# Fitting a minibinder to the protein component of ribonuclease P

The target was the protein component of ribonuclease P from Actinomycetota, part of the enzyme that trims the 5′ ends of precursor tRNAs.

Target sequence: MPVKPRTRAGSGRTLIGSSDISRVLREGSRRTGRVLVVYAFPSGRTTRAGYASPRSIGGAVARNRVRRLMREAWRAVQGSVREGFDVMIVGRPEVRGASLDEVATDLERLLEEAGVTA

The starting design was a helical minibinder of 91 residues: NDLDRRLDKIIALANELAKYLAFFKSSDGIVSQIRSLYRLIIELAKEFKAVDKSGDESEEEKRERKEDILEIMVDLLEDMIDGFRELIERQ

Here is the predicted structure of the unmutated complex.
């Protein structure tokens, strides 16, 4: 299977269409962790994720690092992820100094609490 | 209040950036992507304003959701800017 191209802001955000993101933020469950906030909505289709960095004083470089970190964390937990969800992952300010392990651990727990993982 | 002021700034910047689309070929795929980002920013602005209508959320929960929406909108605005940078580099 060919690998689908990824966008600069992360592949999950382009797979969540404009109306899908708004519905996730309006109707999805919101769960707050140590470094992340996760919104999850039962969409009934292939599970997709979008990412947003926290507002930071560091600018584009720091925000891009955080987006990559969140994307890598999603990739690390995807094996446990159930189908049928739209997920929006928002970094809290505390994510700026976090390691990949810290972000992935927080993400996995929040997804489990939201019923997104088995 | 401060969140509304931030929203207005984001919308104003998005509107200003969107005016520059007139200088590029409408058939360009990057132009199409930038237009899609703009539409999403405007949709999220509507979602931001709709947060206040929630009957089941506390004022703190509403503020937190509004902040989340603003952070997403800023990321989309940066993606618009990156798209224009690419268009300019291809000229």
């Amino acid at each position: 299977m060919p690998v689908k191209p990824r966008t600069r802001a992360g592949s999950g955000r382009t797979l969540i269409g404009s109306s899908d993101i708004s519905r996730v933020l309006r109707e999805g469950s919101r769960r707050t962790g140590r470094v992340l906030v996760v919104y999850a909505f039962p969409s009934g289709r292939t599970t997709r994720a979008g990412y947003a960095s926290p507002r930071s004083i560091g600018g584009a470089v720091a925000r891009n690092r955080v987006r990559r970190l969140m994307r890598e964390a999603w990739r690390a937990v995807q094996g446990s992820v159930r189908e049928g969800f739209d997920v929006m992952i928002v970094g809290r300010p505390e994510v700026r100094g976090a390691s990949l392990d810290e972000v992935a651990t927080d993400l996995e727990r929040l997804l489990e609490e939201a019923g997104v993982t088995a | 209040n401060d969140l509304d002021r931030r929203l207005d700034k984001i919308i104003a910047l998005a509107n200003e950036l969107a005016k520059y689309l007139a200088f590029f070929k409408s058939s360009d795929g990057i132009v199409s992507q930038i237009r899609s980002l703009y539409r999403l920013i405007i949709e999220l602005a509507k979602e931001f304003k709709a947060v206040d209508k929630s009957g089941d959320e506390s004022e703190e929960e509403k503020r937190e959701r509004k902040e989340d929406i603003l952070e997403i909108m800023v990321d989309l605005l940066e993606d618009m800017i990156d798209g224009f940078r690419e268009l300019i580099e291809r000229q």

The target site spanned a helix running through Ser18, Leu25 and Arg26, a sheet bearing Arg30, Tyr39, Ala52, Met88 and Val90, a loop containing Ser53, Pro54 and Arg55, and another helix carrying Arg63 and Arg67.

Binding was never measured, and all structures and outcomes here came from computational prediction. Each round edited the best design so far, called the template, and was compared with it.

## The target's sheet and the helix beside it

Round 1 made four edits to the binder: lysine in place of Arg6, phenylalanine in place of Arg65, glutamate in place of Asp68 and serine in place of Asp82. On the target, Arg55 had lain against binder Arg6, while Tyr39 and the Leu25 backbone had met Arg65. Asp68 had formed a salt bridge with target Arg30 and a hydrogen bond to Tyr39, and Asp82 had no lasting partner. Computed binding went down sharply, and the variant could not be placed reliably. Disturbing the polar network around Tyr39 was a plausible cause, but no single edit could be blamed.

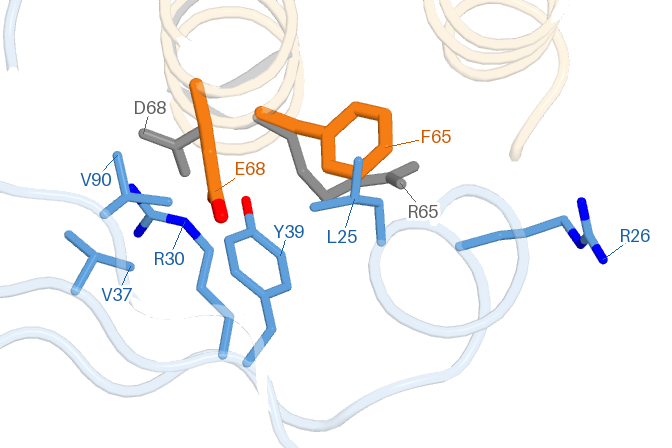
Glutamate in place of Asp68 and phenylalanine in place of Arg65, overlaid on the template's pose near target Leu25, Arg30 and Tyr39, with old side chains gray, new ones orange and target residues blue. Throughout, dashed lines are the polar contacts of just the one model drawn; only those that persist from model to model count as bonds in the text.

In round 2, alanine went in place of Glu43, a residue of the binder's second helix that had rested against target Ser19 and Ser22 and hydrogen-bonded to the latter. Predicted affinity decreased. Alanine only grazed Ser18 and Ser22, suggesting that, with its neighbors unchanged, the glutamate supplied useful reach and polar contact.

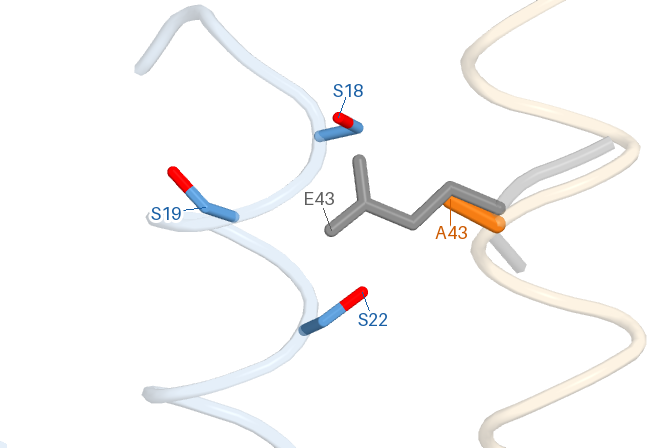
Alanine in place of Glu43, beside target Ser18, Ser19 and Ser22.

Round 3 put glutamine in place of Ile72, which sat on the binder's third helix and nestled among target Leu25, Ala52 and Met88. The edit was predicted to be very harmful, leaving no trustworthy model of the complex. This patch was hydrophobic, and a buried amide would probably have shed its water without finding hydrogen-bond partners.

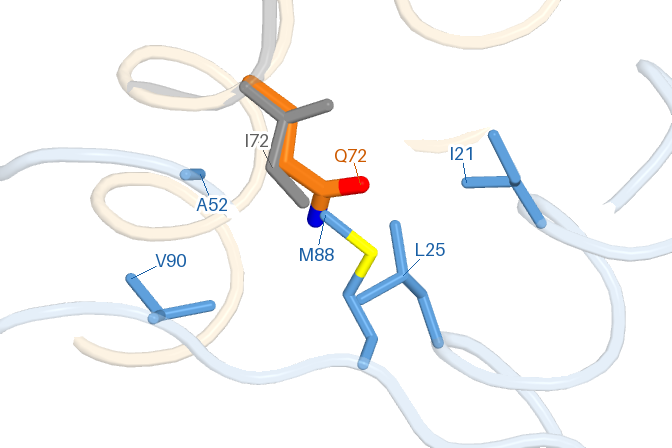
Glutamine in place of Ile72, overlaid on the template's pose near target Leu25, Ala52 and Met88.

Round 4 tried arginine in place of Glu43, the binder's contact with target Ser19 and Ser22. Predicted affinity decreased steeply, and the binder's position became uncertain. A long, positive side chain may have been hard to accommodate beside a target helix that already carried Arg26.

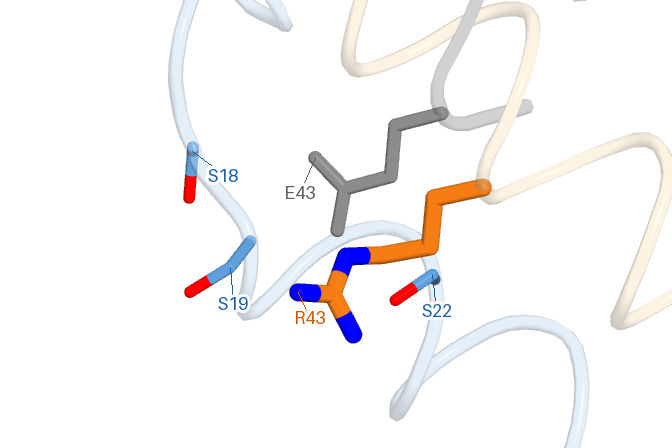
Arginine in place of Glu43, with target Ser18, Ser19 and Ser22.

## The Pro54 loop and the arginines on either side

Histidine in place of Glu71, on the binder's third helix, was the edit in round 5. The glutamate had leaned on target Pro54. Computed binding hardly moved, and the starting design remained the template. Histidine kept the proline contact amid small rearrangements elsewhere, so the glutamate's charge was apparently contributing little from where it sat.

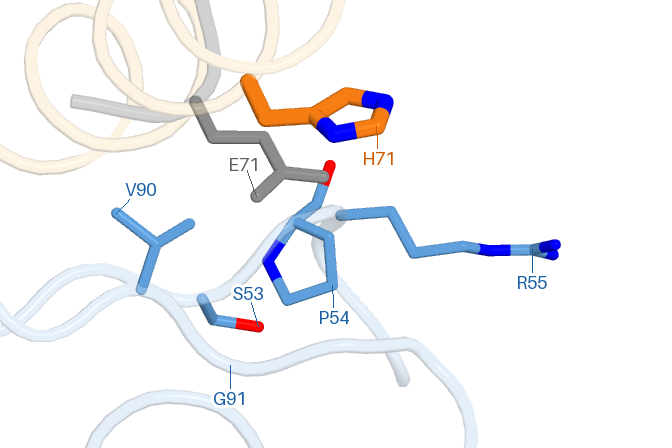
Histidine in place of Glu71, near target Ser53, Pro54 and Arg55.

Round 6 introduced tryptophan in place of Asp68, the binder residue that linked target Arg30 and Tyr39. Computed binding went far down, and no dependable pose emerged. A bulky indole could not reproduce the salt bridge and probably crowded the sheet.

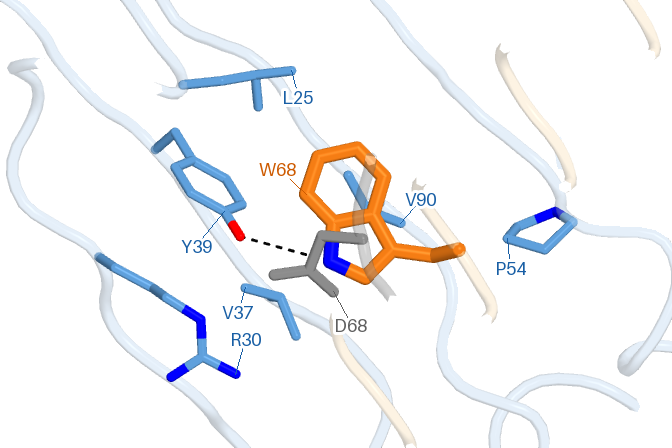
Tryptophan in place of Asp68, with target Arg30, Val37 and Tyr39.

Round 7 placed aspartate in place of Glu71, shortening the binder side chain that touched target Pro54 by one carbon. Predicted affinity increased, and this variant became the template. Aspartate kept the proline contact, met Arg55 and hydrogen-bonded to its backbone. The shorter side chain seemed to hold its carboxylate at a better distance from the loop.

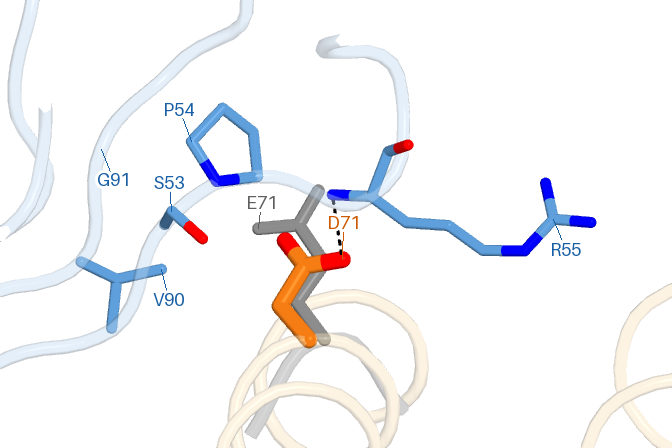
Aspartate in place of Glu71, beside target Ser53, Pro54 and Arg55.

In round 8, leucine stood in place of Asp79, farther along the binder's third helix. The aspartate had made a salt bridge with target Arg67 and a backbone hydrogen bond with the target's own Arg6. The change was predicted to be strongly harmful. Leucine merely brushed target Ile16, which was probably poor compensation for the lost charge pair.

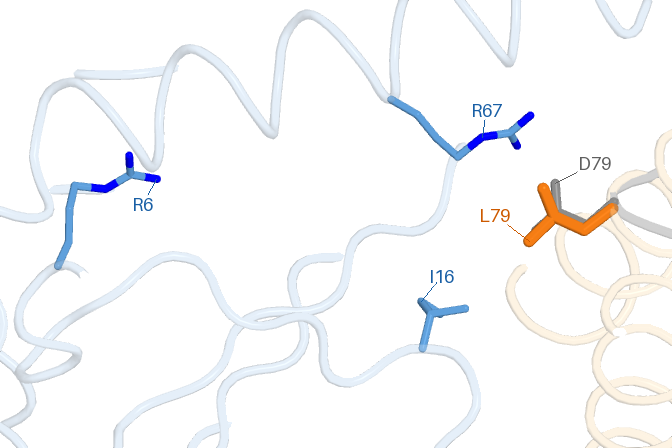
Leucine in place of Asp79, with target Arg6, Ile16 and Arg67.

Next door, round 9 put leucine in place of Glu78, which had formed a salt bridge with target Arg63. This was predicted to be harmless, though without a gain, and the template stayed. Leucine lay against Arg63, so nonpolar contact may have replaced the bridge, or the bridge may have been worth little.

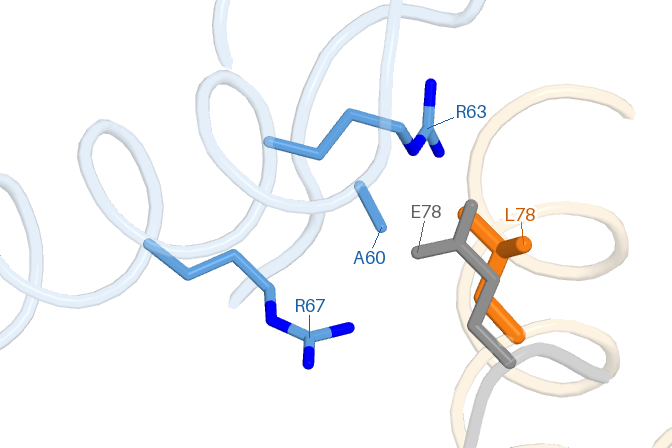
Leucine in place of Glu78, near target Arg63 and Arg67.

Round 10 moved to the binder's first helix, with glutamate in place of Arg6. That arginine had pressed against target Arg55, bringing like charges together. Computed binding went up, and the edit joined Asp71 in the template. Glu6 formed a salt bridge with Arg55, and binder Glu67 gained a backbone hydrogen bond with the same residue. Turning repulsion into attraction was the likely explanation.

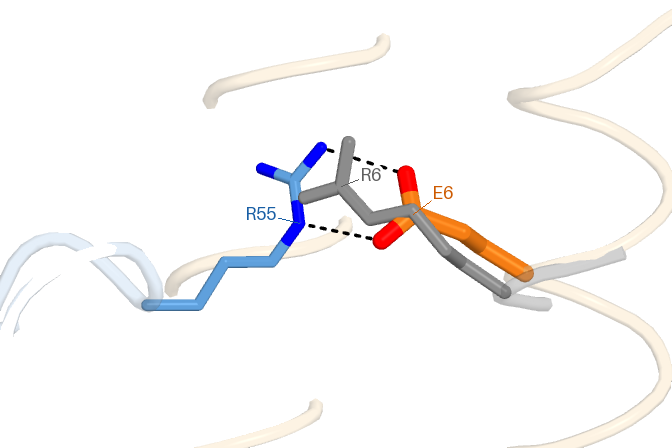
Glutamate in place of binder Arg6, facing target Arg55.

Round 11 tested methionine in place of Asp71, which by then touched target Pro54 and held Arg55 through both a salt bridge and a hydrogen bond to its backbone. Predicted affinity decreased greatly. Methionine touched both residues but made neither polar bond, and binder Glu67 lost its bonds to Arg55 too. Simple contact with the loop appeared to be no substitute for a well-placed carboxylate.

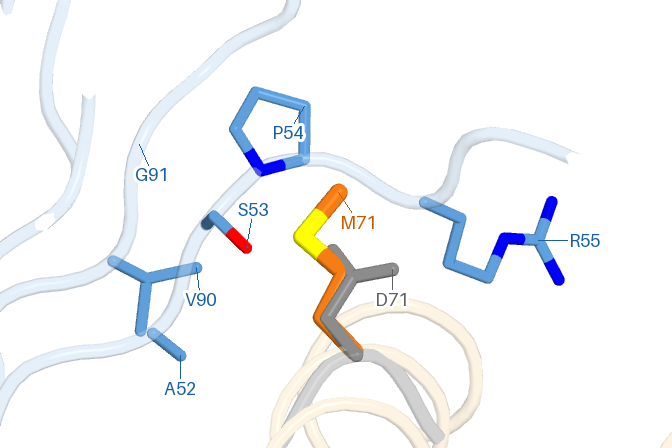
Methionine in place of Asp71, with target Pro54, Arg55 and Val90.

For round 12, proline went in place of Glu78, the binder's charged partner for target Arg63. Computed binding was essentially unchanged, and the edit was not kept. Proline made no lasting contact with the target and usually strains a helix, so this result, alongside the leucine, suggested that the Glu78 bridge was dispensable.

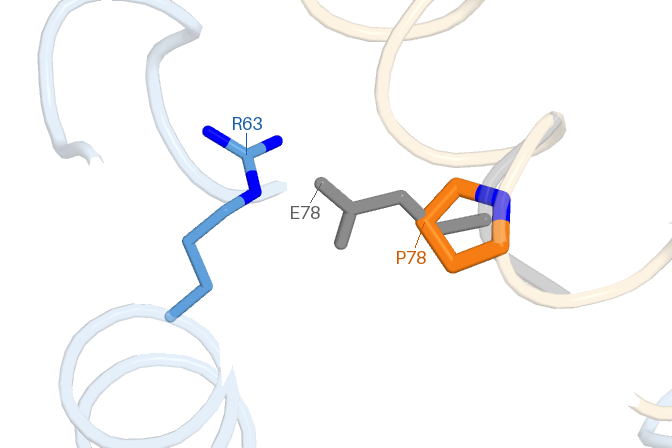
Proline in place of Glu78, near target Arg63.

## Across the binder's contact face

Round 13 combined glycine in place of Glu43, valine in place of Glu47, valine in place of Ile72 and threonine in place of Asp75. Glu43 had been touching target Ser18, while Glu47 had met Ser22 and formed a salt bridge with Arg26. Ile72 had sat among target Leu25, Ala52, Met88 and Val90. Asp75 had lain against Ala52, hydrogen-bonded to the Ser53 backbone and paired with Arg63 and Arg67. Together the edits were predicted to be helpful, and all four entered the template.

The binder shifted on the target. Gly43 only skimmed Ser22, Val47 rested on Ser22 and Arg26, Val72 kept Leu25, Ala52 and Met88, and Thr75 preserved the bond to Ser53. Binder Leu44 now reached target Ile21 and Ser22, and binder Leu40 reached Gly17. Smaller side chains may have let the surfaces settle closer, offsetting the lost salt bridges. No edit could be credited individually, especially as shrinking position 43 alone had been predicted to be harmful.

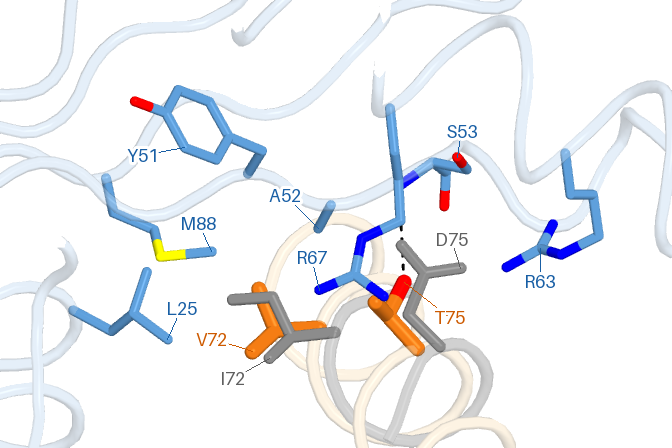
Threonine in place of Asp75 and valine in place of Ile72, with target Leu25, Ala52, Ser53, Arg67 and Met88.

Round 14 edited the binder's third helix, with glutamine in place of Asp68, tyrosine in place of Asp71, isoleucine in place of Asp79 and leucine in place of Met80. The aspartates had paired with target Arg30, Arg55 and Arg67, respectively, while Met80 had no regular target contact. Computed binding went down heavily, and the binder had no well-defined placement. Removing these acids from a basic surface was the likely problem, consistent with the earlier single edits, although their shares could not be separated.

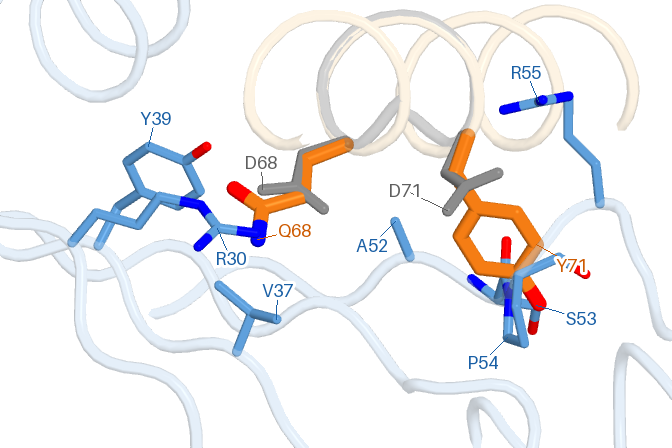
Tyrosine in place of Asp71 and glutamine in place of Asp68, overlaid on the template's pose near target Arg30, Tyr39, Pro54 and Arg55.

Round 15 brought aspartate in place of Leu3, aspartate in place of Val47, tryptophan in place of Asp71 and methionine in place of Asp82. Leu3 had grazed target Arg55, Val47 had rested on Ser22 and Arg26, Asp71 had bonded to Arg55, and Asp82 had stayed clear of the target. The result was a large decrease in predicted affinity. Asp47 hydrogen-bonded to Ser22, while Asp3 and Met82 found no steady partners. Trp71 covered Pro54, Arg55 and Val90, but the polar bonds to Arg55 from binder positions 67 and 71 vanished. That echoed the methionine at 71 and made tryptophan a suspect, without isolating it.

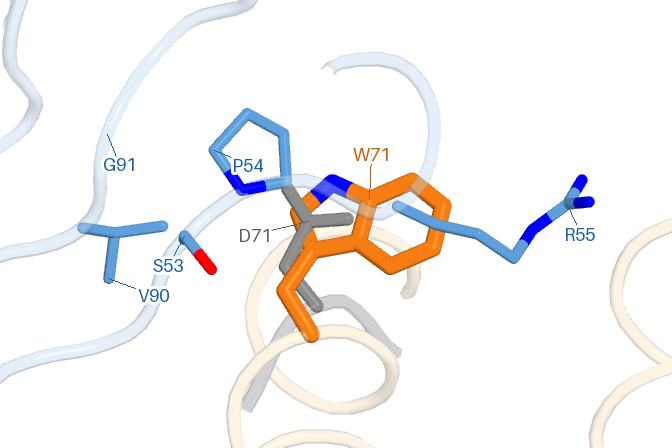
Tryptophan in place of Asp71, beside target Pro54, Arg55 and Val90.

## Along the target helix from Ser18 to Arg26

In round 16, lysine went in place of Leu40, which lay on the binder's second helix against target Gly17 and Ser18. Predicted affinity held about level, so leucine stayed. Lysine extended to Leu15, Ile16 and Ile21 and hydrogen-bonded to the Ile16 backbone. The contacts did not explain why this brought no gain.

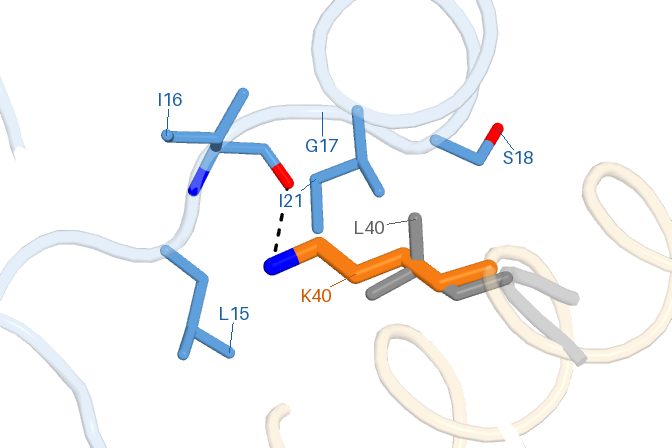
Lysine in place of Leu40, with target Leu15, Ile16, Gly17, Ser18 and Ile21.

One helical turn away, round 17 put glutamate in place of Ser36, a binder residue with no consistent target contact. The edit was predicted to be harmless but no improvement, and was set aside. Glutamate just reached target Gly17 and Ser18, and was probably too peripheral to matter.

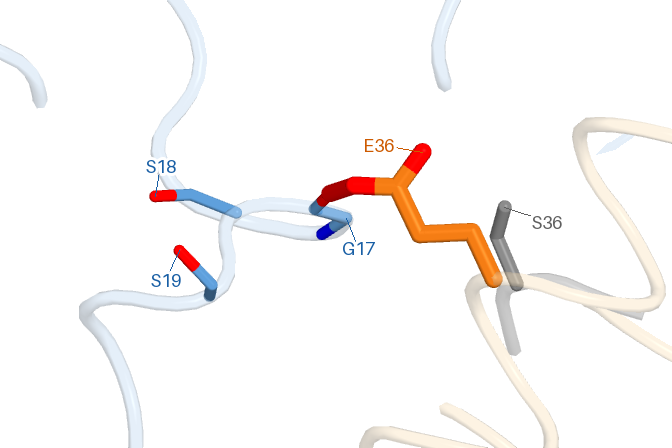
Glutamate in place of Ser36, near target Gly17, Ser18 and Ser19.

Round 18 used leucine in place of Ile69, where the binder's third helix touched target Leu25. Computed binding stayed much the same, as did the template. Leucine kept that contact, although some nearby ones slipped, including the hydrogen bond from binder Arg65 to the Leu25 backbone. Either hydrophobic shape appeared adequate.

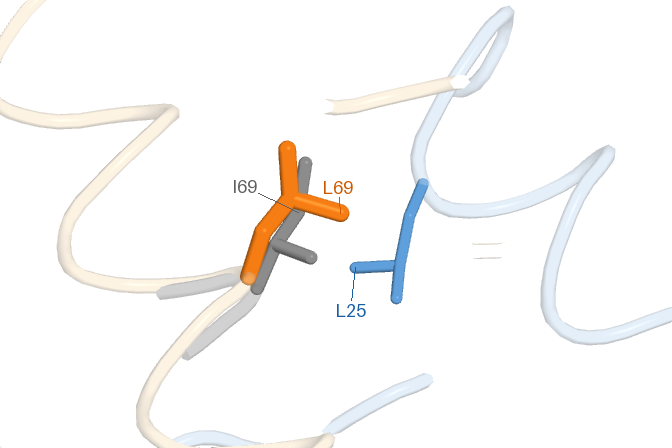
Leucine in place of Ile69, against target Leu25.

Round 19 placed glutamate in place of Ala50, a residue on the binder's second helix that had not engaged the target. There was no clear change in predicted affinity, and the edit was not adopted. Glu50 formed a salt bridge with target Arg26, perhaps too exposed to water to add much.

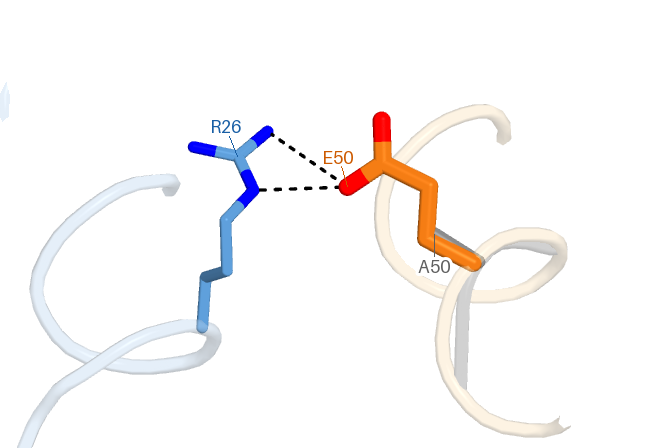
Glutamate in place of Ala50, beside target Arg26.

## The interface as a whole

The best design overall was the template from round 13, carrying Glu6, Gly43, Val47, Asp71, Val72 and Thr75. Its predicted affinity was far above that of the start, and its interface was modelled with confidence.

Final sequence: NDLDRELDKIIALANELAKYLAFFKSSDGIVSQIRSLYRLIIGLAKVFKAVDKSGDESEEEKRERKEDILDVMVTLLEDMIDGFRELIERQ

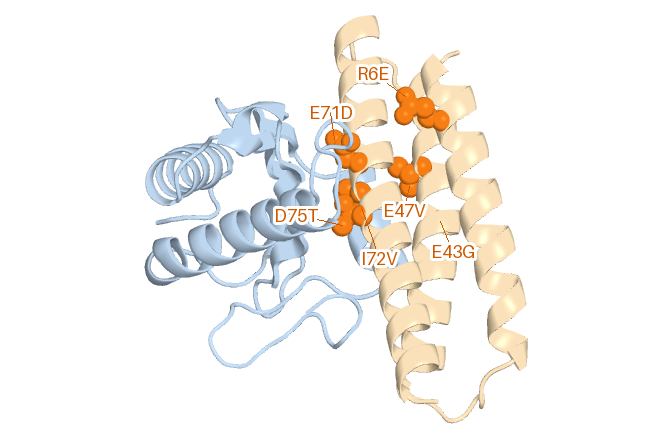
The whole final complex, with the target pale blue, the binder pale orange and side chains that differ from the start shown as orange spheres.

The predictions favored a small hydrophobic center surrounded by well-placed acids. At the center, binder position 72 called for a nonpolar side chain against target Leu25, Ala52 and Met88, supported by isoleucine or leucine at 69. Around it, the preferred binder residues were Asp68 for target Arg30 and Tyr39, Asp79 for Arg67, and Glu6 and Asp71 for Arg55, which binder Glu67 also engaged. Gly43, Val47, Val72 and Thr75 were favored as a set, with binder Leu44 lying against the target helix.

Not every charge pair mattered: removing the bridge at binder position 78 or adding one at 50 left computed binding about level, as did the edits at 36 and 40. The predictions argued against arginine at 6 or 43, a polar amide at 72, and hydrophobic replacements for the aspartates at 68, 71 and 79.